An asparagine stands out on this target, a DUF218 domain-containing protein: its polar side chain sits on a helix among isoleucine, valine and leucine neighbors. The binder facing it is a helical miniprotein of 78 residues. All structures and changes in binding described here are computed, and none has been confirmed by measurement.

Target sequence: MHEKIDRLGKIIWEYHHLNQPLVKAGAIFVLGSIDKTVGEYAAELFLKGYAPLMIFSGGMAHNNDLLSTGWNKSEAEVLSEIAIEKGVPKEKIILETNASNTSENINFVKKLLAERQLDISSFILVQKPYMERRAYATFKKQWPEKEFIVTSSPVTYEDYMIKSKIPKEQTINIMVGDLQRIKEYPNKGFQITRKSLIRSGMLTKN

Starting binder: MSKNDQLKIAGYVADIKPSDSPEEQEKKFEEFLQFLKDEVGLSEEEIEEKLDELVEKMNEHLETGNAIEIAVKYIDLL

Structure prediction before any mutation:
């Protein structure tokens, strides 16, 4: 079971990577995460000259993440502090501290930049390795007029799973599903039956 | 079974969510059965033969929310 789960998990991991080449952009846009390597990698991109600005977006961690991290600051604040420690000037950093999901990351930053009259034409989005495809789809839908690429820390599936504080199977299930809040609401009163499939026309009566 | 078939099986299982309405869950499960016929290549007879197990595994997924374990069980069954 564990070996088969790992085999499938690696296939899914590889699927989530877009492998977009890095290009210079108007800003590095860091999507909130409890994974500090997201902030570290984003800071490295800035220090290499890939963009003149950094934007960190993300509010307080979710309940499960709070239990594992104990953070009393927003994700944006924690990740930006890592970037400052690495040598990113504070005046090059824009914070958005209220977003609680990827859709809000993008929409709240869009509003914030409009309020500040900042017209940024292109972005490098930075997220966790297995979130690239979802981040791309969300940004393309919500801010289609902007040029962008998505990138993540170049870490292997194996190294990521070794370093993860979350159980491996839970991390793999996160990779499998769209993680817009999979709530544990099992439909205990409903189960798929042969009778329901016959009613829908999928099967014939026995 | 190809990597693409395995990825699609995982995708179908994850897309059938405990939070979906029963009608949506049933519709998506029918789409999954159709995928098994059209792309994995199961006959109508093979689907009928395996149907109790296919349904049992999907109901286990809907109760537990554990998509990756159930996807592996489907790959083993098929």
């Amino acid at each position: 079971m564990h070996e088969k789960i790992d085999r499938l998990g690696k296939i899914i991991w590889e699927y989530h990577h877009l492998n977009q080449p890095l290009v210079k952009a108007g800003a590095i846009f860091v999507l909130g995460s409890i994974d500090k390597t997201v902030g570290e990698y984003a800071a490295e991109l800035f220090l290499k000259g890939y963009a003149p600005l950094m934007i960190f977006s993300g509010g307080m961690a979710h309940n499960n993440d709070l239990l594992s991290t104990g953070w009393n600051k927003s994700e944006a604040e924690v990740l930006s502090e890592i970037a400052i420690e690495k040598g990113v000037p504070k005046e090059k950093i824009i914070l958005e501290t209220n977003a609680s999901n990827t859709s809000e990351n993008i929409n709240f930053v869009k509003k914030l930049l409009a309020e500040r009259q900042l017209d940024i034409s292109s972005f490098i989005l930075v997220q966790k390795p297995y979130m690239e495809r979802r981040a791309y789809a969300t940004f393309k839908k919500q801010w289609p007029e902007k040029e962008f690429i998505v990138t993540s820390s170049p870490v292997t599936y194996e190294d990521y799973m070794i370093k993860s504080k979350i159980p491996k199977e839970q991390t793999i299930n996160i990779m499998v599903g769209d993680l817009q809040r999979i709530k544990e609401y099992p439909n205990k009163g409903f189960q798929i039956t042969r009778k329901s499939l016959i009613r829908s026309g999928m099967l014939t009566k026995n | 079974m190809s990597k693409n078939d395995q990825l699609k099986i995982a995708g179908y299982v994850a897309d059938i969510k405990p939070s979906d309405s029963p009608e949506e869950q049933e519709k998506k499960f029918e789409e999954f059965l159709q995928f098994l016929k059209d792309e994995v290549g199961l006959s109508e007879e093979e689907i009928e033969e395996k149907l109790d197990e296919l349904v049992e595994k999907m109901n286990e997924h809907l109760e537990t929310g554990n998509a990756i374990e159930i996807a592996v069980k489907y790959i083993d069954l098929l």

That asparagine is Asn173, and the starting binder hydrogen-bonds to it through Asn66 and the backbone of Ala67 and Ile68. Binder helices 1 and 4 cover the target's N-terminal helix, while helices 2 and 3 meet its C-terminal stretch. Each variant is built on, and compared with, the best design so far, called the incumbent.

For A14G, the predicted binding outcome is a gain. In binder helix 1, Ala14 packs against the target's Val176, whereas glycine only grazes it. Losing a contact is not an obvious benefit, but removing the methyl group may relieve a tight fit. This variant becomes the incumbent.

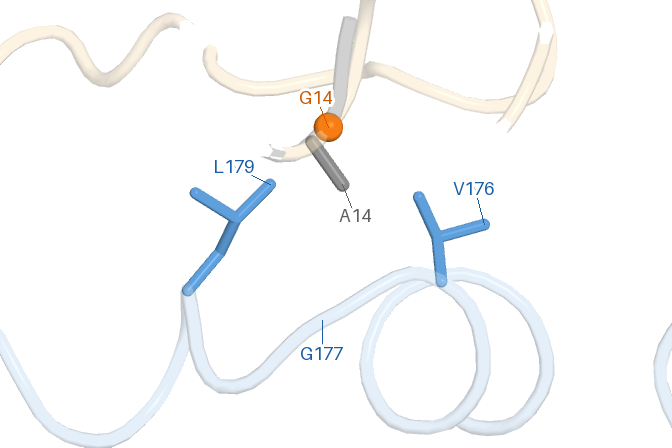
A14G beside target Val176, Gly177 and Leu179, with the old side chain gray, the new one orange and target residues blue. These views use one predicted model apiece and draw its polar contacts as dashes; the text goes by what most predictions agree on, which may be fewer bonds.

With E30V, predicted affinity decreases. Glu30, in helix 2, hydrogen-bonds to the target's Ser200 and rests against its Met202. Valine keeps the packing but cannot make the hydrogen bond, a plausible cost in this pose. The glutamate stays.

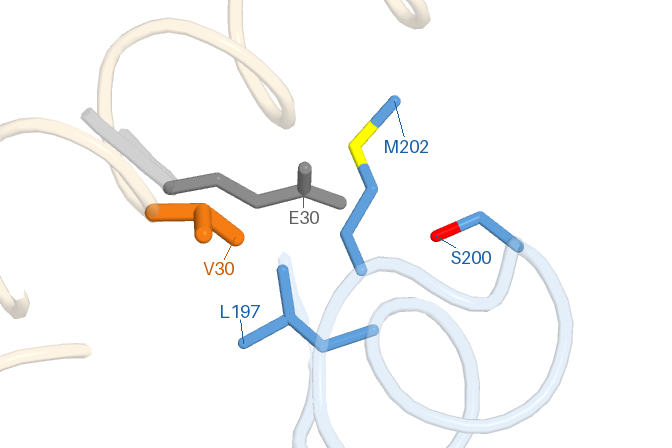
E30V with target Leu197, Ser200 and Met202.

L51K may make the binder more potent, the prediction suggests. Leu51, in helix 3, lies against the target's Arg194 and Leu203, while lysine finds no lasting partner and the binder repositions. The local contacts do not explain the gain, which may come from the new pose. Lys51 joins Gly14 in the incumbent.

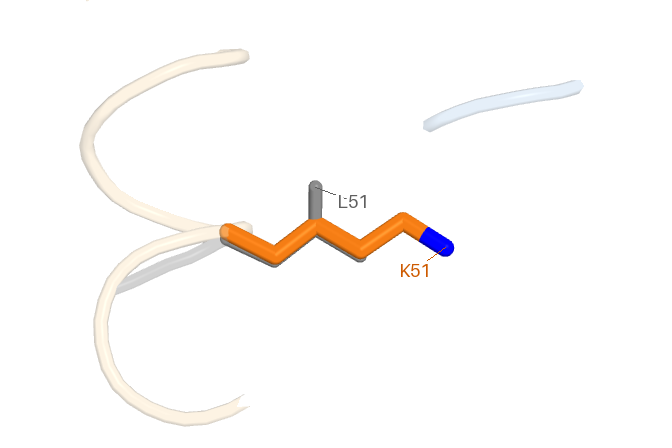
L51K, with the old binder laid onto the new pose and no target residue near enough to draw.

After E30Q and D38N, the modelled interface is about as stable as before. By now the binder's Glu30 has no consistent partner, nor does its helix 2 neighbor Asp38. Gln30 brushes the target's Gln191, Ile192 and Leu197, and Asn38 brushes its Lys188. Such glancing contacts seem to add little, and neither substitution is kept.

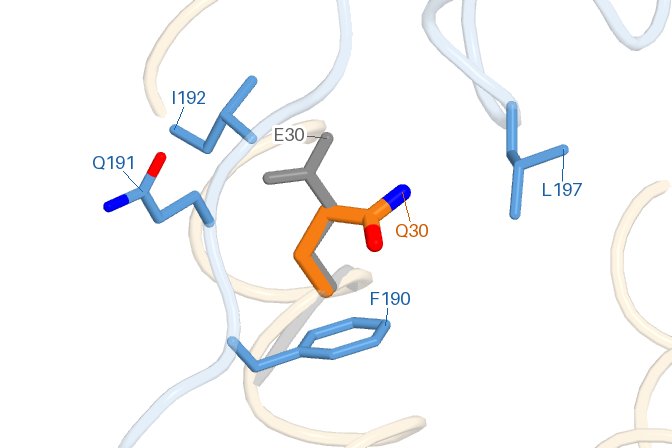
E30Q near target Gln191, Ile192 and Leu197, with the old binder laid onto the new pose.

Together, G11A and E69R make the predicted interaction stronger. In helix 1, Ala11 packs on the target's Leu179, which glycine hardly reached. In helix 4, Glu69 only skimmed the target's Met1 and Ile5, but arginine lies against Ile5 and forms a salt bridge with the target's Glu169. Elsewhere, binder Glu39 picks up target Tyr185, and binder Ile68 leaves target Val176. Filling a small hydrophobic gap and complementing an acid are both sensible, but the credit cannot be divided. Both substitutions are carried forward.

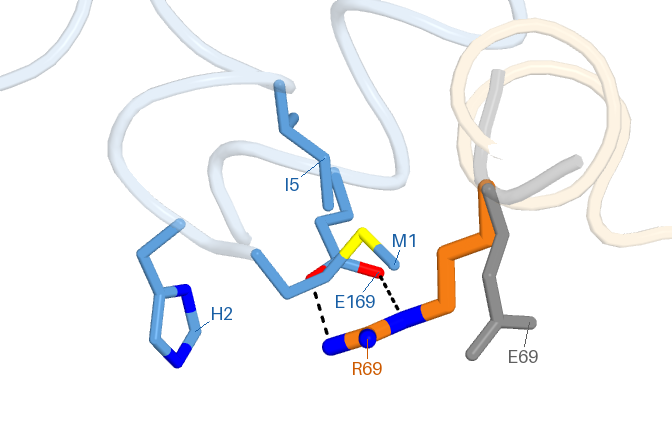
E69R with target Met1, Ile5 and Glu169.

One would expect A10R to bind about as tightly as the incumbent. Ala10, in helix 1, lightly touches the target's Ile12, Val176 and Leu179, while arginine packs on Val176 and hydrogen-bonds to Asn173. The pose moves, however, and binder Leu7 and Phe29 lose target Ile11 and Leu197, respectively. Gains and losses may cancel, and Ala10 remains.

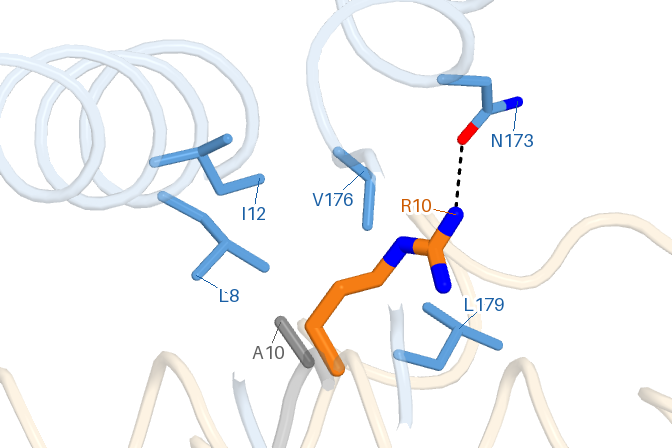
A10R with target Ile12, Asn173, Val176 and Leu179.

For Y12W with I68T, the computed outcome is a loss. Tyr12, in helix 1, packs on the target's Lys183 and hydrogen-bonds to its backbone, but tryptophan makes only faint contact. In helix 4, Thr68 adds hydrogen bonding to the target's Asn173 and reaches Ile5, yet gives up the packing of Ile68 on the target's Leu8. The pose also shifts. Extra polar contacts apparently fail to make up for what is lost, though either substitution could be responsible. Both are dropped.

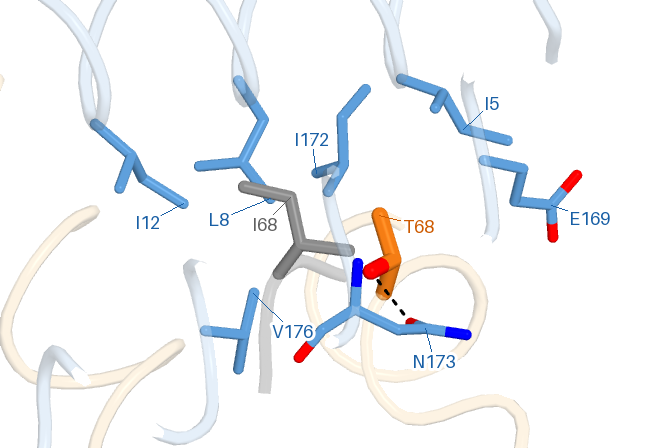
I68T with target Ile5, Leu8, Ile172 and Asn173.

With G14L and E44M, predicted affinity falls sharply. Leu14 presses on the target's Val176, which glycine only grazed, while Met44 in helix 3 loses the packing of Glu44 on the target's Phe190 and Ile192. The binder shifts, and its residues 66 to 68 lose their hydrogen bonds to the target's Asn173. Bulk at position 14 may pry that network apart, consistent with glycine outperforming alanine, but this pair does not isolate the cause. The incumbent stands.

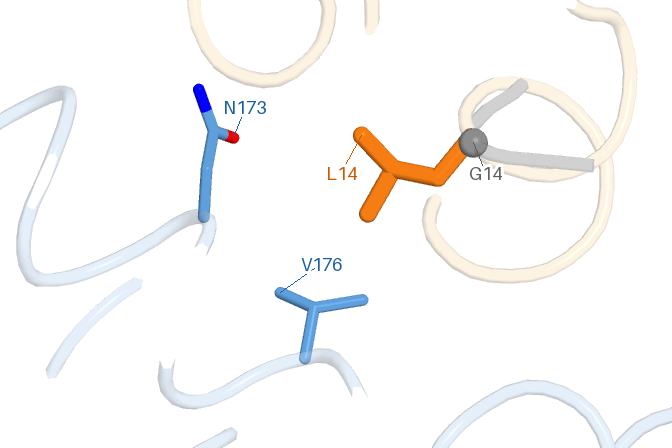
G14L near target Asn173 and Val176, with the old binder laid onto the new pose.

E44D with R69K is predicted to leave the binder about equally potent. The shorter Asp44 no longer reaches the target's Phe190 and Ile192. Lys69 keeps the positive charge but loses arginine's salt bridge to the target's Glu169 and most of its contact with Ile5. Neither set of contacts seems essential, which cautions against crediting the earlier gain to the salt bridge alone. The pair is not adopted.

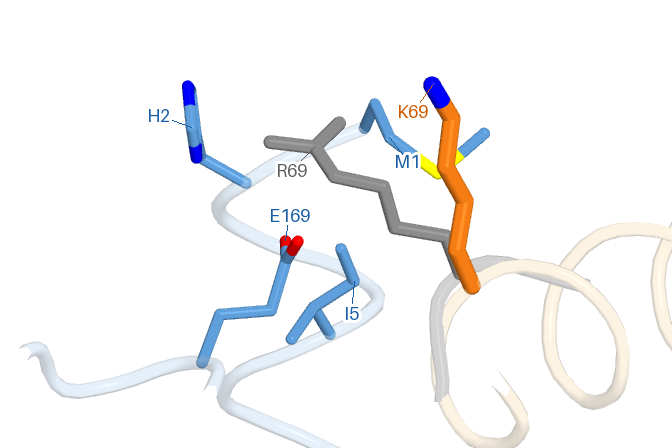
R69K with target Met1, Ile5 and Glu169.

After E26Q and M58Q, the modelled interface is less stable. In helix 2, Glu26 packs on the target's Ile198, whereas glutamine merely brushes the target's Leu203. In helix 3, Gln58 sits more firmly on Leu203 than methionine did. The pose shifts, and the contacts do not show which substitution does the harm. Both are discarded.

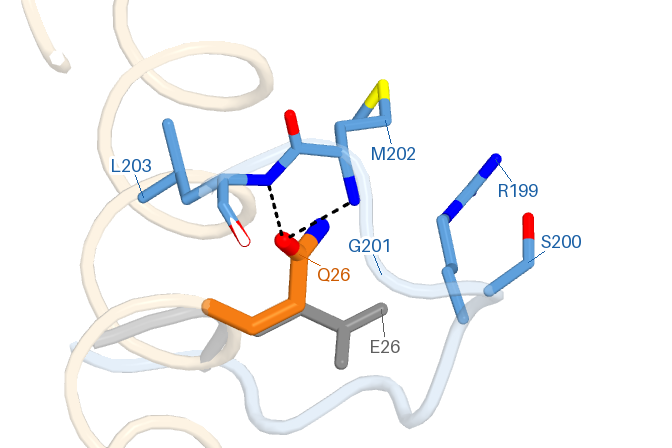
E26Q near target residues Arg199 to Leu203, with the old binder laid onto the new pose.

L7D makes the predicted interaction far weaker. Leu7, in helix 1, nestles against the target's Ile11, Ile12 and Tyr15, and with aspartate the binder cannot be placed reliably at all. Burying a carboxylate among these side chains would strip away its water without supplying a countercharge, which probably explains the result. Leucine stays.

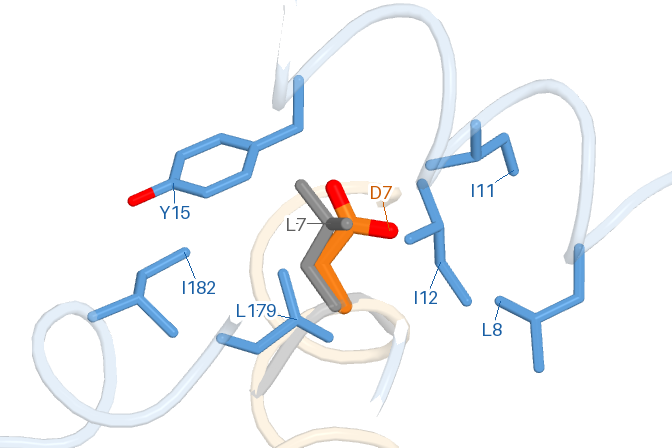
L7D near target Ile11, Ile12 and Tyr15, with the variant laid onto the earlier design's pose.

One would expect Q6F to bind more weakly. At this helix 1 position, glutamine and phenylalanine alike only skim the target's Leu8 and Ile11, so the ring earns no new packing there. The binder shifts, and its Phe29 and Glu39 lose target Leu197 and Tyr185, respectively. Nothing local explains the loss, and Gln6 is retained.

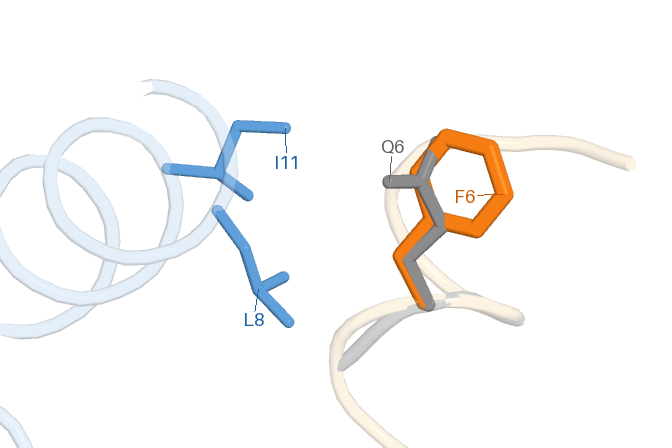
Q6F near target Leu8 and Ile11, with the old binder laid onto the new pose.

For E30L with E63Q, the predicted outcome is a wash. In the current pose, binder Glu30 lies against the target's Arg194 and Leu197, and leucine keeps Leu197 while trading Arg194 for Ile192. Position 63, in helix 3, has no stable target contact either way. With the Ser200 hydrogen bond already gone, position 30 appears more tolerant than when valine was tried. The incumbent is unchanged.

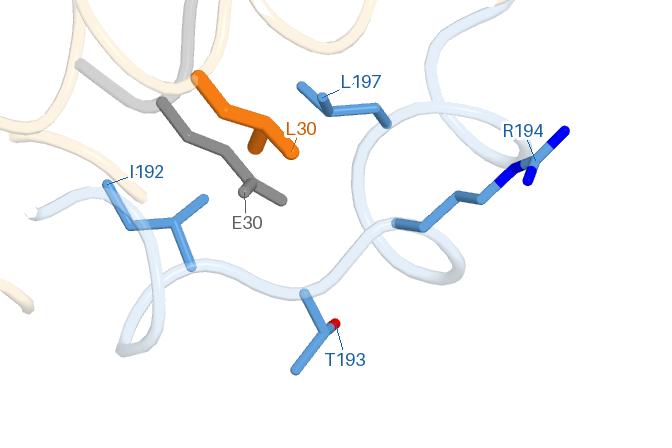
E30L with target Ile192, Arg194 and Leu197.

With K37V, computed affinity roughly matches the incumbent's. Lys37, in helix 2, reaches the target's Phe190, and the shorter valine does not. That contact seems dispensable, but removing it brings no benefit, so lysine stays.

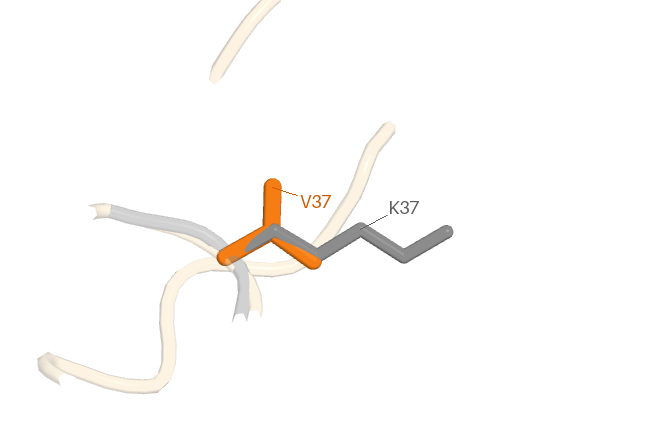
K37V, with the old binder laid onto the new pose and no target residue near enough to draw.

P22R is predicted to leave potency about the same. Pro22, in helix 2, scarcely meets the target's Leu203, while arginine hydrogen-bonds to that residue's backbone and packs on it and Thr204. Contacts with the end of the target chain may be too mobile to count for much. Arginine is not adopted.

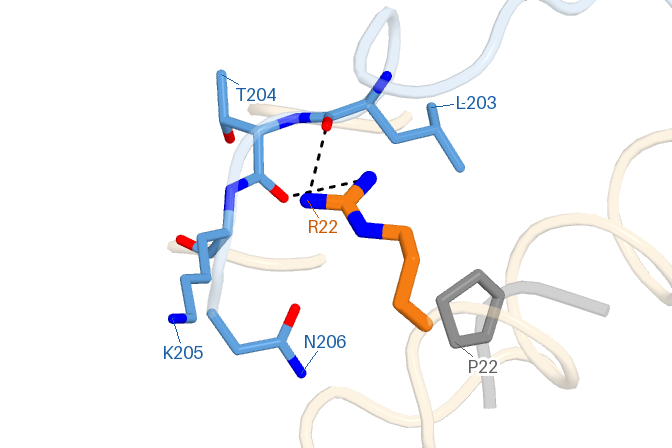
P22R with target Leu203, Thr204 and Lys205.

After L7Y, the modelled interface is less stable. Tyrosine keeps the binder's contact with target Tyr15 but loses leucine's packing on Ile11 and Ile12. Taken with the aspartate result, this suggests that the patch needs both nonpolar character and a suitable shape, which a flat ring does not supply. Leu7 is retained.

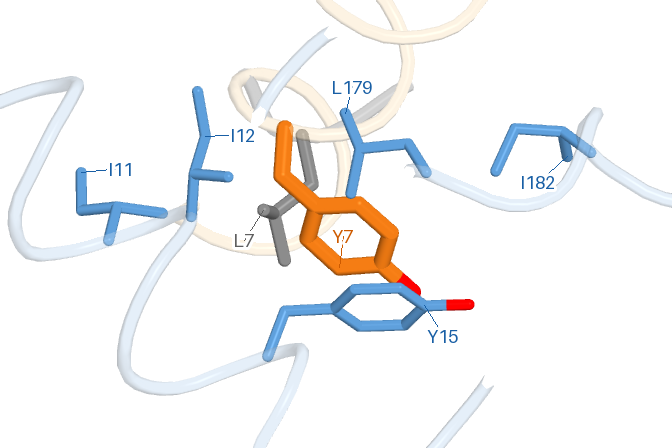
L7Y with target Ile11, Ile12 and Tyr15.

P22A makes the predicted interaction neither stronger nor weaker. Alanine rests on the target's Thr204, replacing proline's slight contact with Leu203. Since large and small side chains fare alike, binder position 22 seems to contribute little. Proline remains.

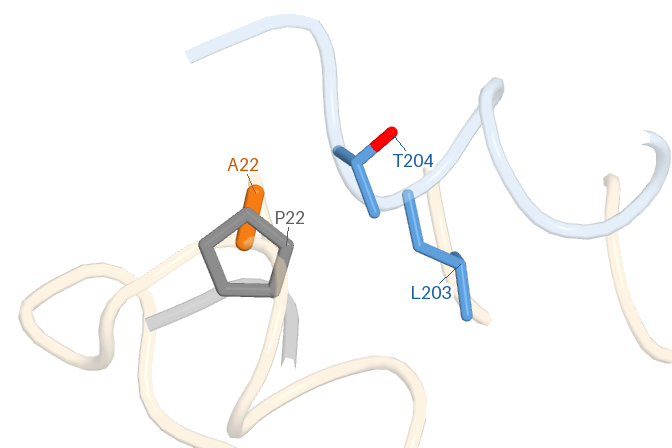
P22A with target Leu203 and Thr204.

One would expect K8S to bind about as tightly as the incumbent. Lys8, in helix 1, packs on the target's Ile182, and serine loses that contact as the pose shifts. Binder Tyr12 also loses its hydrogen bond to the backbone of target Lys183, as it does in several other neutral variants, so neither interaction looks decisive. Serine is not kept.

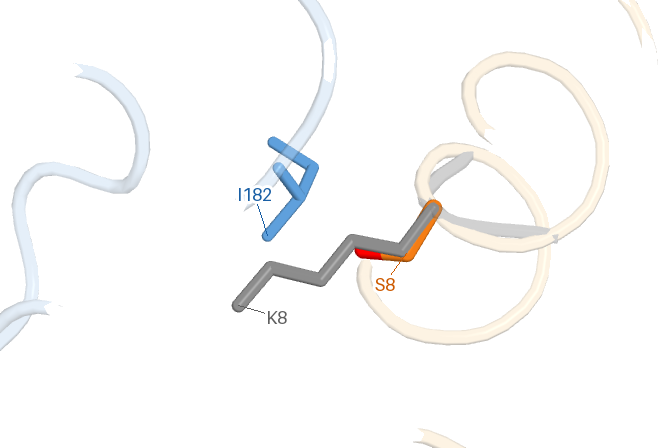
K8S near target Ile182, with the old binder laid onto the new pose.

The best design overall carries G11A, A14G, L51K and E69R. It is predicted to bind far better than the starting binder, with a confidently modelled interface.

Final binder: MSKNDQLKIAAYVGDIKPSDSPEEQEKKFEEFLQFLKDEVGLSEEEIEEKKDELVEKMNEHLETGNAIRIAVKYIDLL

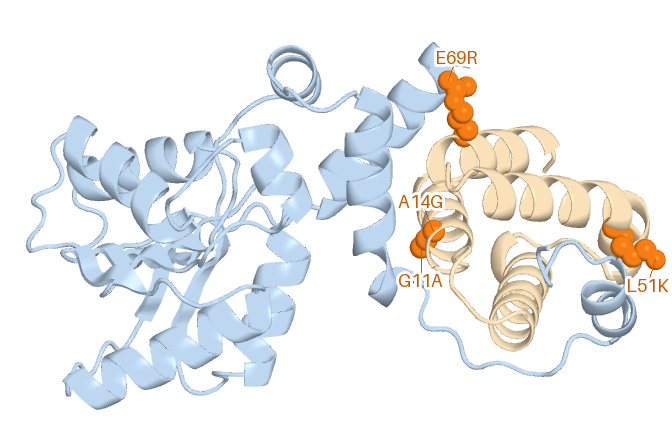
The final complex, with the target pale blue, the binder pale orange and side chains that differ from the start as orange spheres.

For this target, the predictions most clearly favor a branched aliphatic side chain, leucine, at binder position 7, against the target's Ile11, Ile12 and Tyr15. They favor glycine at position 14, opposite target Val176, and designs that preserve the hydrogen bonds from binder residues 66 to 68 to target Asn173. The best model also covers the target's Leu8 with binder Ile68, Val72 and Ile75, and pairs binder Asp15 and Asp76 with target Lys183 and Lys4, respectively, though none of these was tested alone. Ala11 and Arg69 are favored as a pair, offering a small nonpolar group to target Leu179 and a positive charge to target Glu169. Lysine is preferred to leucine at binder position 51, despite making no lasting contact.

In the final pose, binder positions 8, 22, 30 and 37 appear tolerant, and added contacts with the target's tail bring no evident reward. The predictions argue against aspartate or tyrosine at position 7, phenylalanine at position 6 and, less certainly, bulk at position 14 or a polar replacement for Ile68.